# Fitting an antibody Fv to Burkholderia Gp65

The binder covers a surface of Gp65 built around a helix that is acidic at one end and aromatic at the other. A loop and strand rich in hydrophobic side chains follow it, and a proline-containing stretch near the N-terminus lies alongside. Nothing here is measured: all structures and binding outcomes are computed.

Target sequence: MSEIACIELSSVPEPLRAIAASRVDDVSGDRLVAFTGCPVIGREADHGEIEFSFPRGVDLRESFIDWMLYWGIPFRVFM

Starting Fv: VH: QVQLVQSGAEVKKPGSSVKVSCKASGGTYDYPAIHWVRQAPGQGLEWIGRIVPVLDSTNYNQKFKGRATITADKSTSTAYMELSSLRSEDTAVYYCARMENSGGYDTVYWGQGTLVTVSS VL: QIQLTQSPSSLSASVGDRVTITCSASSSVLPPYWYQQKPGKAPKAWIYYTSSLVSGVPSRFSGSGSGTDYTLTISSLQPEDFATYYCQQGYKAPWTFGGGTKVEIK

Folding the sequences together gives this model.
């Protein structure tokens, strides 16, 4: 059972948004978004949201959590 | 607007424990995390650790592993930091803090601080 | 862990002076936060993302830097700027703070 973090793109500080990399995934068709310092790739969702699947490994999961916390990015969690 | 209200000052003997509370006034623990930072008299700031209540996830400064325990009670919107095996060098003001960046508004909310004095 | 070295540790300056405070990291960091702290009070966030002012911070404050070296500048020091200033990084835990720079007005 995977936890998903959902954030508003507008909650990401503008300097990070401005340099974020994105591409369309060939298989899923999702627009993938990579933020500087974030160990997890996000996927664009409806209405200006970005979804991240939490890593299974503890170290990557903690690094992802701490990235959101350092930048003060509010997030919701769902399954 | 959310405020962080901490428990009152404490005087402790070496070897005992202290537990400081941090209550979110006017809200719940639906924000990402509560951090704990301390400041010894005349000294700088030192991060102890943080909790993410919705994930029950904690991370500690290695300096405090084994002595610090950070917990949260969602029903009372309160976070706690407990420090055991107290020494005189643990005398400090202990702060809880929350970082929130929403739509280009960066704010860091700090509790008022809790003075913990450890004296023999 | 990443060490932050602030310089100077203290300074004394006159009203109207230009003041520059530096923060050097032991390795590259994400853009640091800067805090202002007055005696007996909790720190306040002051500057984030190198040069972005927190709402309500006077425009005489500015920040710059990249990689390992960052600065906070006050273009024309005012009496209310008497405080200690800290830089802080949190690229990886533990979060670390600079040792602080105490600014005193002559």

Numbering is sequential along each chain. Binder residues carry VH or VL, and all others belong to Gp65.

At the start, VH Arg50, VH Ser57 and VH Asn59 meet the acidic pair Glu62 and Asp66. VH Leu55 rests against Phe54, Ile65, Phe75 and Val77, while VL gathers around Tyr70 and Trp71. Each candidate is made from and compared with the reference, the best design so far.

## 1. VH P32E and VL S52N

VH Pro32 in CDR-H1 lies against Phe75, while VL Ser52 in CDR-L2 has no lasting target contact. Computed binding goes down sharply, and the starting design remains the reference. No reliable pose emerges. A carboxylate beside a hydrophobic ring is a plausible cost, but the replacements are not tested separately.

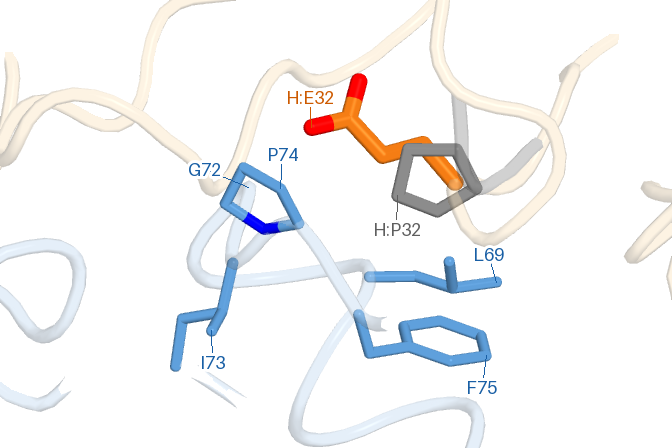
VH P32E overlaid on the earlier pose near Pro74 and Phe75, with the old side chain gray, the new one orange and target residues blue. In every panel, a dashed line is a polar contact in that particular model; the description keeps to bonds found in a majority of the models.

## 2. VH M99L

VH Met99 in CDR-H3 grazes Leu69, Tyr70 and Gly72. The candidate is a poorer predicted binder and is dropped. Its placement is uncertain, but branched leucine may fit badly where flexible methionine can adapt.

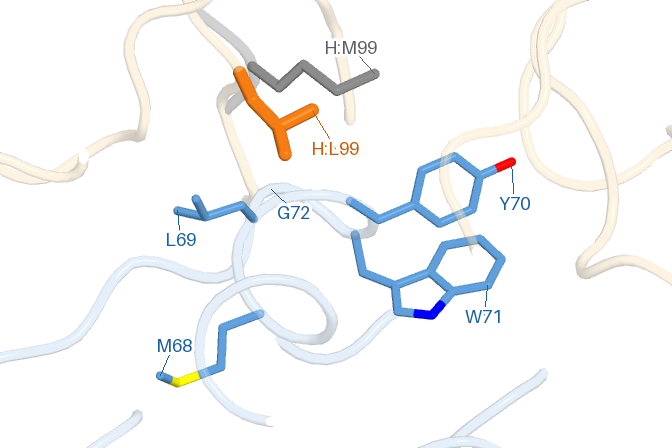
VH M99L overlaid on the earlier pose beside Leu69, Tyr70 and Gly72.

## 3. VH P32Y and VH N101S

VH Pro32 contacts Phe75, and VH Asn101 in CDR-H3 contacts Gly72. Computed binding goes up, and both replacements enter the reference.

VH Ser101 stays against Gly72, while VH Tyr32 finds no consistent partner. VH Tyr29 and VH Tyr31 gain hydrogen bonds to the backbones of Phe75 and Val77, respectively. VH Leu55 loses Phe54 and Ile65, and VL Tyr33 loses its bond to the Tyr70 backbone. The loops may settle more favorably overall, though neither replacement can be credited alone.

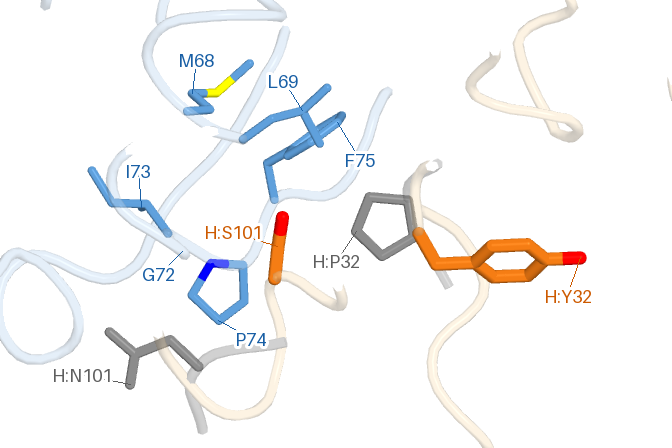
VH N101S and VH P32Y near Gly72, Pro74 and Phe75, with the old binder overlaid on the new pose.

## 4. VH S57K and VH Y105F

VH Ser57 in CDR-H2 hydrogen-bonds to Glu62, and VH Tyr105 in CDR-H3 leans on Tyr70 and Trp71. This is a much poorer predicted binder, so the reference stands. The complex is not modelled with confidence. Lysine may be too long for serine's place despite its complementary charge, or the tyrosine hydroxyl may matter.

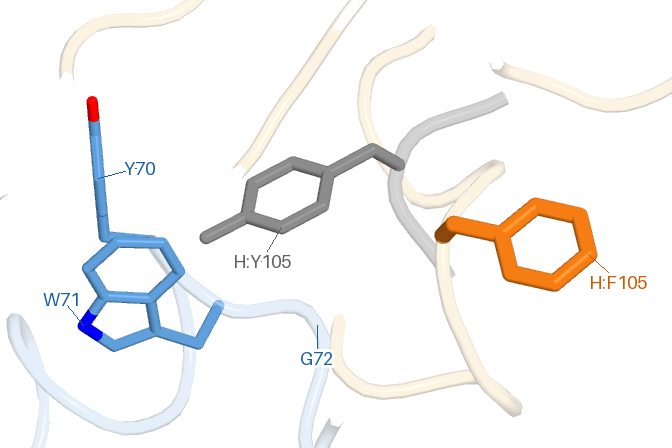
VH Y105F beside Tyr70, Trp71 and Gly72.

## 5. VH L55F and VH T58S

In CDR-H2, VH Leu55 contacts Phe75 and Val77, and VH Thr58 brushes Glu62. Computed binding goes down, and neither replacement is kept. There is no dependable pose to inspect, but a rigid phenyl ring could crowd the patch that accommodates leucine.

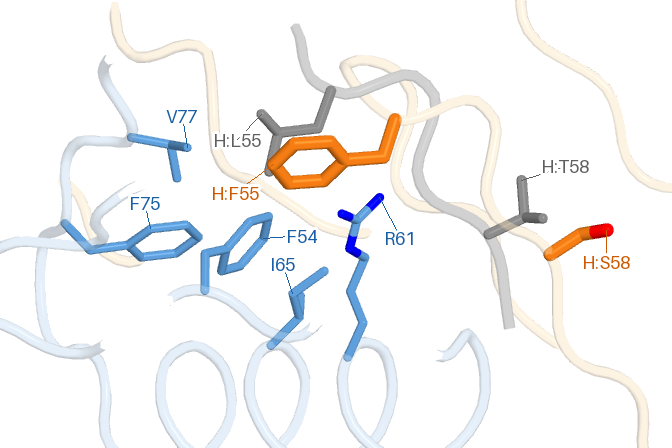
VH L55F and VH T58S with Phe54, Ile65, Phe75 and Val77.

## 6. VH S102K and VH D106P

In CDR-H3, VH Ser102 just reaches Pro74, and VH Asp106 makes no persistent contact. The candidate is a better predicted binder and becomes the reference.

VH Pro106 now sits against Gly72, while VH Lys102 has no regular target partner. VL Tyr33 regains its packing with Tyr70 and its bond to that residue's backbone. Proline may stiffen the loop and remove a charge near nonpolar surface, although lysine's share is unknown.

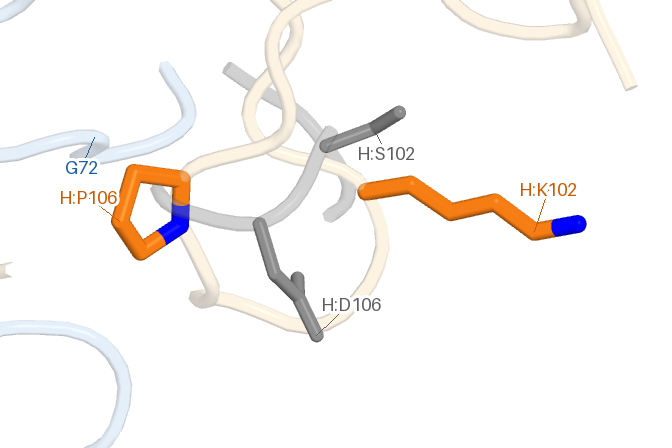
VH D106P and VH S102K with Gly72, the old binder overlaid on the new pose.

## 7. VH N59D

VH Asn59 in CDR-H2 touches Glu62 and hydrogen-bonds to Asp66. Computed binding goes down steeply, and the replacement is discarded. No trustworthy pose results. Aspartate keeps the shape but exchanges a hydrogen-bond donor for a negative charge, which probably repels the acidic pair.

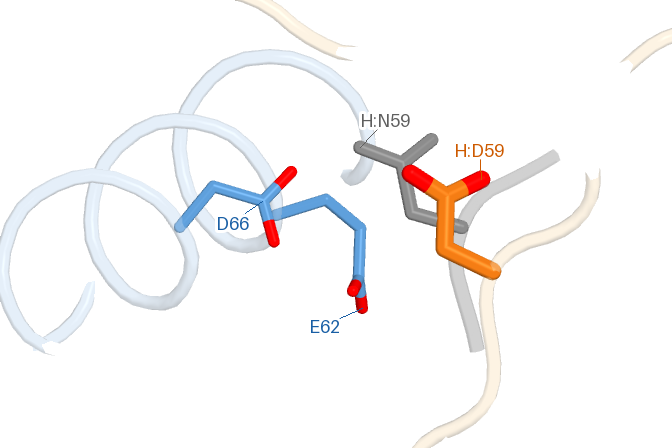
VH N59D beside Glu62 and Asp66.

## 8. VH R50S and VH V52E

In CDR-H2, VH Arg50 forms salt bridges with Glu62 and Asp66 and bonds to the Glu62 backbone, while VH Val52 skims Ile65 and Leu69. The result is a far poorer predicted binder and is set aside. Its pose is unresolved. Either change could be responsible: serine cannot form salt bridges, and glutamate brings negative charge toward an already acidic helix.

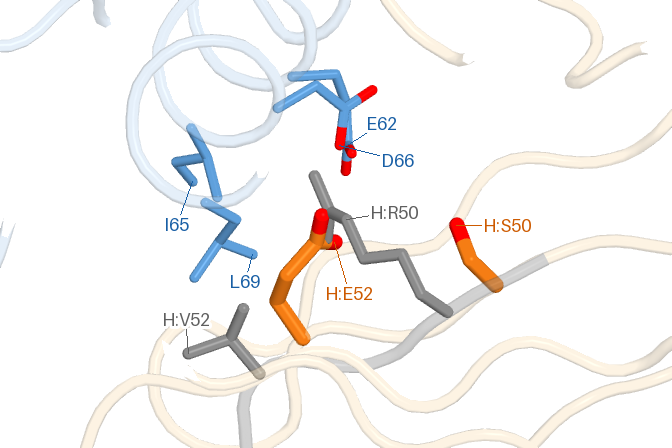
VH R50S and VH V52E with Glu62, Ile65, Asp66 and Leu69.

## 9. VL L30I and VL A93S

VL Leu30 in CDR-L1 now only grazes Tyr70, and VL Ala93 in CDR-L3 lightly meets Asp66. Computed binding goes up, and both replacements carry forward. VL Ile30 nestles against Tyr70 and Trp71, whereas VL Ser93 holds no stable contact. Isoleucine's branching may suit these rings better, though its effect is not isolated.

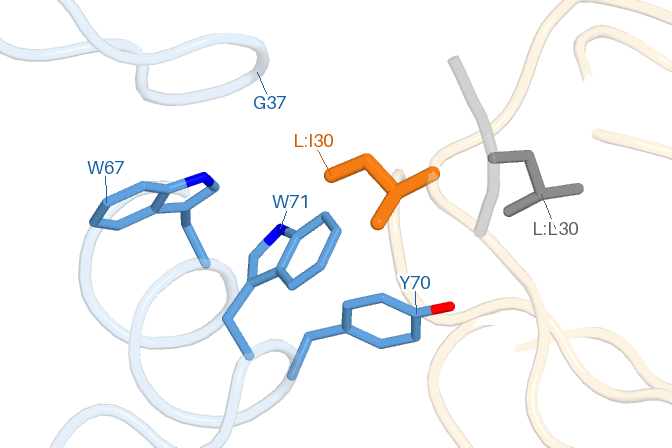
VL L30I near Trp67, Tyr70 and Trp71.

## 10. VH S101N and VL I30R

VH Ser101 lies along Gly72, Ile73 and Pro74, and VL Ile30 contacts Tyr70 and Trp71. Computed binding goes down a long way, leaving the reference unchanged.

The pose shifts. VH Asn101 keeps Gly72 and bonds to the Trp71 backbone, while VL Arg30 keeps Tyr70 and bonds to the Gly37 backbone. VH Tyr32, VH Val52 and VH Val54 gain packing, but VH Tyr29 and VH Tyr31 lose their bonds to the target backbone. The larger side chains may displace the Fv at a cost that the new contacts do not repay.

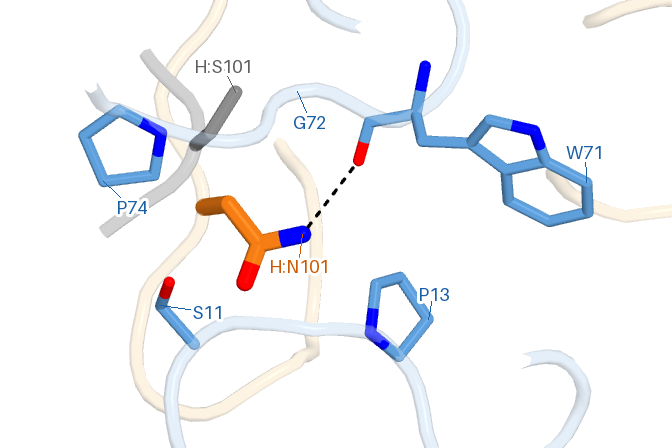
VH S101N near Trp71, Gly72 and Pro74, with the old binder overlaid on the new pose.

## 11. VH A33G

VH Ala33 in CDR-H1 rests on Leu69. The glycine version is a better predicted binder and takes over as the reference.

VH Gly33 hardly reaches Leu69, but VH His35, VH Arg50 and VH Val52 now close around that leucine. Removing the methyl group seems to let it sit deeper. This apparently outweighs lost contacts, including the bonds from VH Tyr29 and VH Arg50 to the target backbone.

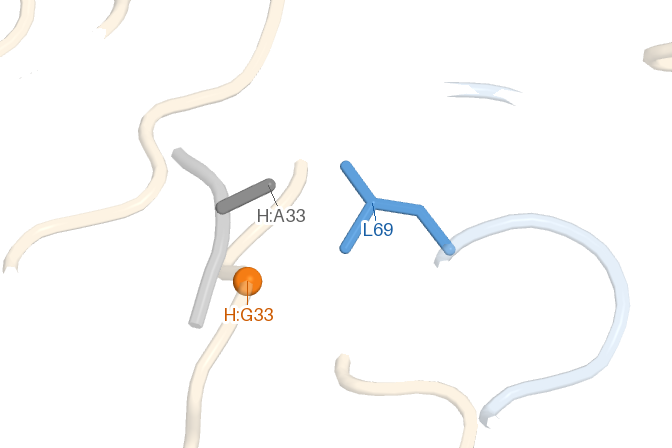
VH A33G beside Leu69.

## 12. VL G90H

VL Gly90 in CDR-L3 makes marginal contact with Tyr70. With histidine, computed binding goes down heavily, so glycine stays. The candidate cannot be placed reliably. There is probably too little room for an imidazole ring beside Tyr70.

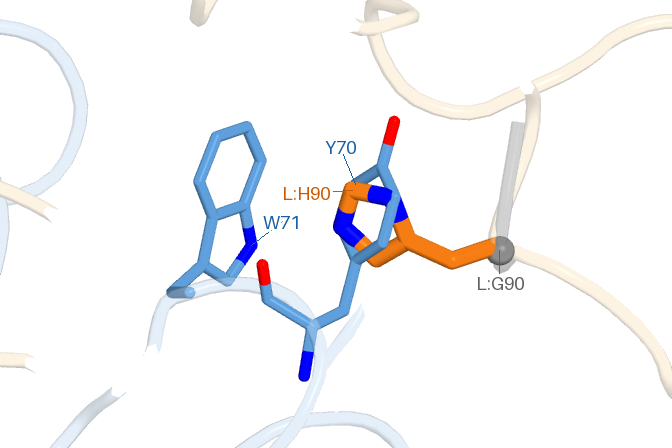
VL G90H overlaid on the earlier pose beside Tyr70 and Trp71.

## 13. VH G33V

VH Gly33 sits at the edge of contact with Leu69. Valine makes a much poorer predicted binder and is not retained. No convincing pose appears. Since glycine also outperforms alanine, the likely explanation is that a side chain here competes with Leu69 for space.

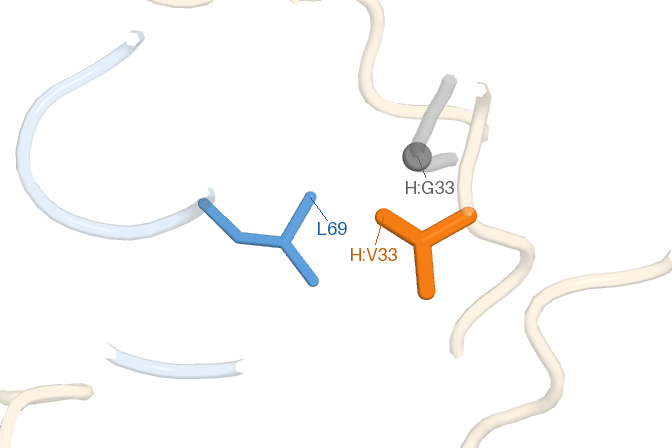
VH G33V beside Leu69.

## 14. VH Y32P

VH Tyr32, which by now touches Pro74, reverts to the starting proline. Computed binding is essentially unchanged, and the reference keeps tyrosine. VH Pro32 contacts Leu69 and Phe75 instead, apparently an even trade. This hints that VH N101S mattered more in candidate 3, although the surroundings have since changed.

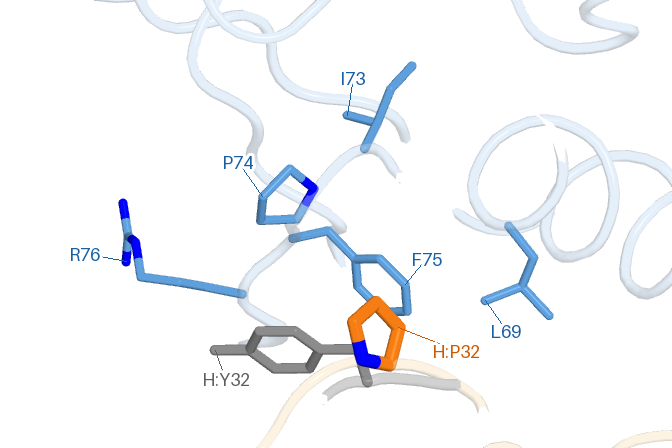
VH Y32P near Leu69, Pro74 and Phe75.

## 15. VH Y29H and VH R50Q

VH Tyr29 in CDR-H1 contacts Pro74, while VH Arg50 pairs with Glu62 and Asp66 and flanks Leu69. Computed binding goes down sharply, and the candidate is dropped.

VH His29 has no sustained contact. VH Gln50 keeps Leu69 and hydrogen-bonds to Asp66, but the salt bridges are gone. Together with candidate 8, this suggests that the positive charge matters, though each carries a second replacement.

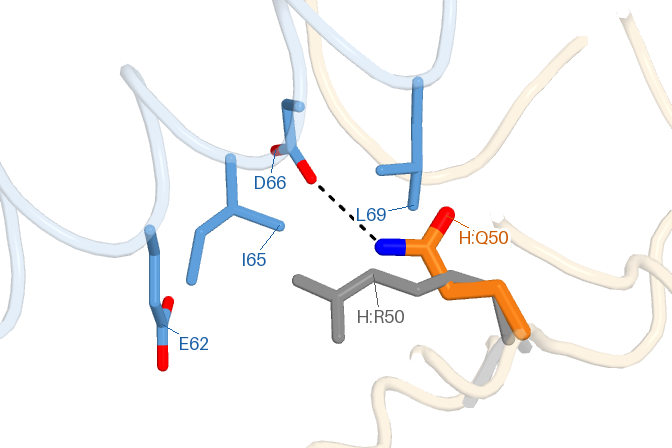
VH R50Q with Glu62, Asp66 and Leu69.

## 16. VH H35I

VH His35 in CDR-H1 lies against Leu69. The candidate is a better predicted binder and becomes the reference.

VH Ile35 itself only brushes Leu69. However, VL Trp95 now meets Asp66 and Leu69, and VL Tyr33 gains a backbone hydrogen bond with Tyr70. The benefit looks indirect, perhaps because a nonpolar residue near the junction of VH and VL helps VL settle against the helix.

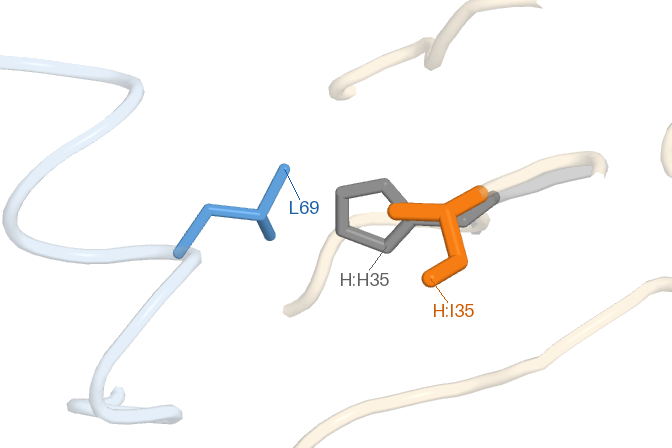
VH H35I beside Leu69.

## 17. VH I35L and VH E100R

VH Ile35 has slight contact with Leu69, as VH Glu100 in CDR-H3 has with Gly72. Computed binding stays about level, so the reference holds.

VH Leu35 has no regular target contact, and VH Arg100 still only skims Gly72. Packing is lost between VH Tyr31 and Arg76, VH Tyr32 and Pro74, and VH Val52 and Phe75. The contacts do not explain why these losses cost so little.

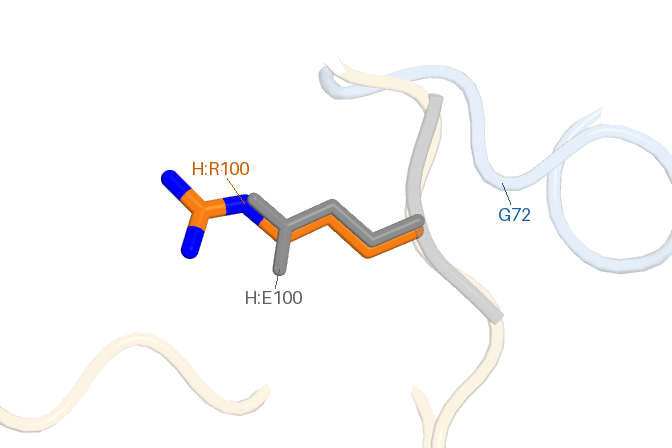
VH E100R beside Gly72.

## The resulting design

Candidate 16 is the best overall and a far better predicted binder than the start, with a confidently modelled interface. It carries P32Y, A33G, H35I, N101S, S102K and D106P in VH, and L30I and A93S in VL.

Final Fv: VH: QVQLVQSGAEVKKPGSSVKVSCKASGGTYDYYGIIWVRQAPGQGLEWIGRIVPVLDSTNYNQKFKGRATITADKSTSTAYMELSSLRSEDTAVYYCARMESKGGYPTVYWGQGTLVTVSS VL: QIQLTQSPSSLSASVGDRVTITCSASSSVIPPYWYQQKPGKAPKAWIYYTSSLVSGVPSRFSGSGSGTDYTLTISSLQPEDFATYYCQQGYKSPWTFGGGTKVEIK

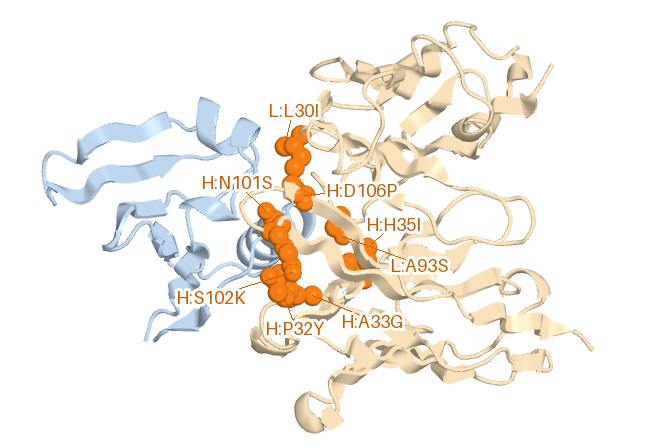
The whole final complex, with Gp65 pale blue, the binder pale orange and side chains that differ from the start as orange spheres.

## What Gp65 wants from a binder

At Glu62 and Asp66, the predictions favor a positive charge supported by compact hydrogen-bond donors: VH Arg50 with VH Ser57 and VH Asn59. Leu69 appears to need space with a nonpolar lining. VH Gly33 leaves the room, VH Arg50, VH Val52 and VL Trp95 line it, and isoleucine is preferred to histidine at VH position 35.

Tyr70 and Trp71 suit hydrophobic and aromatic partners, including VL Ile30, VL Pro31, VL Tyr33, VL Tyr49 and flexible VH Met99. Around Phe75, the modelled interface uses VH Tyr31 and the aliphatic VH Val52, VH Val54 and VH Leu55. Compact CDR-H3 residues complete the site: VH Ser101 bonds to the backbones of Ser11 and Gly72, VH Gly104 bonds to that of Ser10, and VH Pro106 rests on Pro13.

The predictions argue most directly against negative charge at VH position 59, bulk at VH position 33 or VL position 90, and leucine at VH position 99. Paired replacements also caution against removing VH Arg50, placing acids beside hydrophobic patches, or putting long cationic side chains at VH position 57 or VL position 30.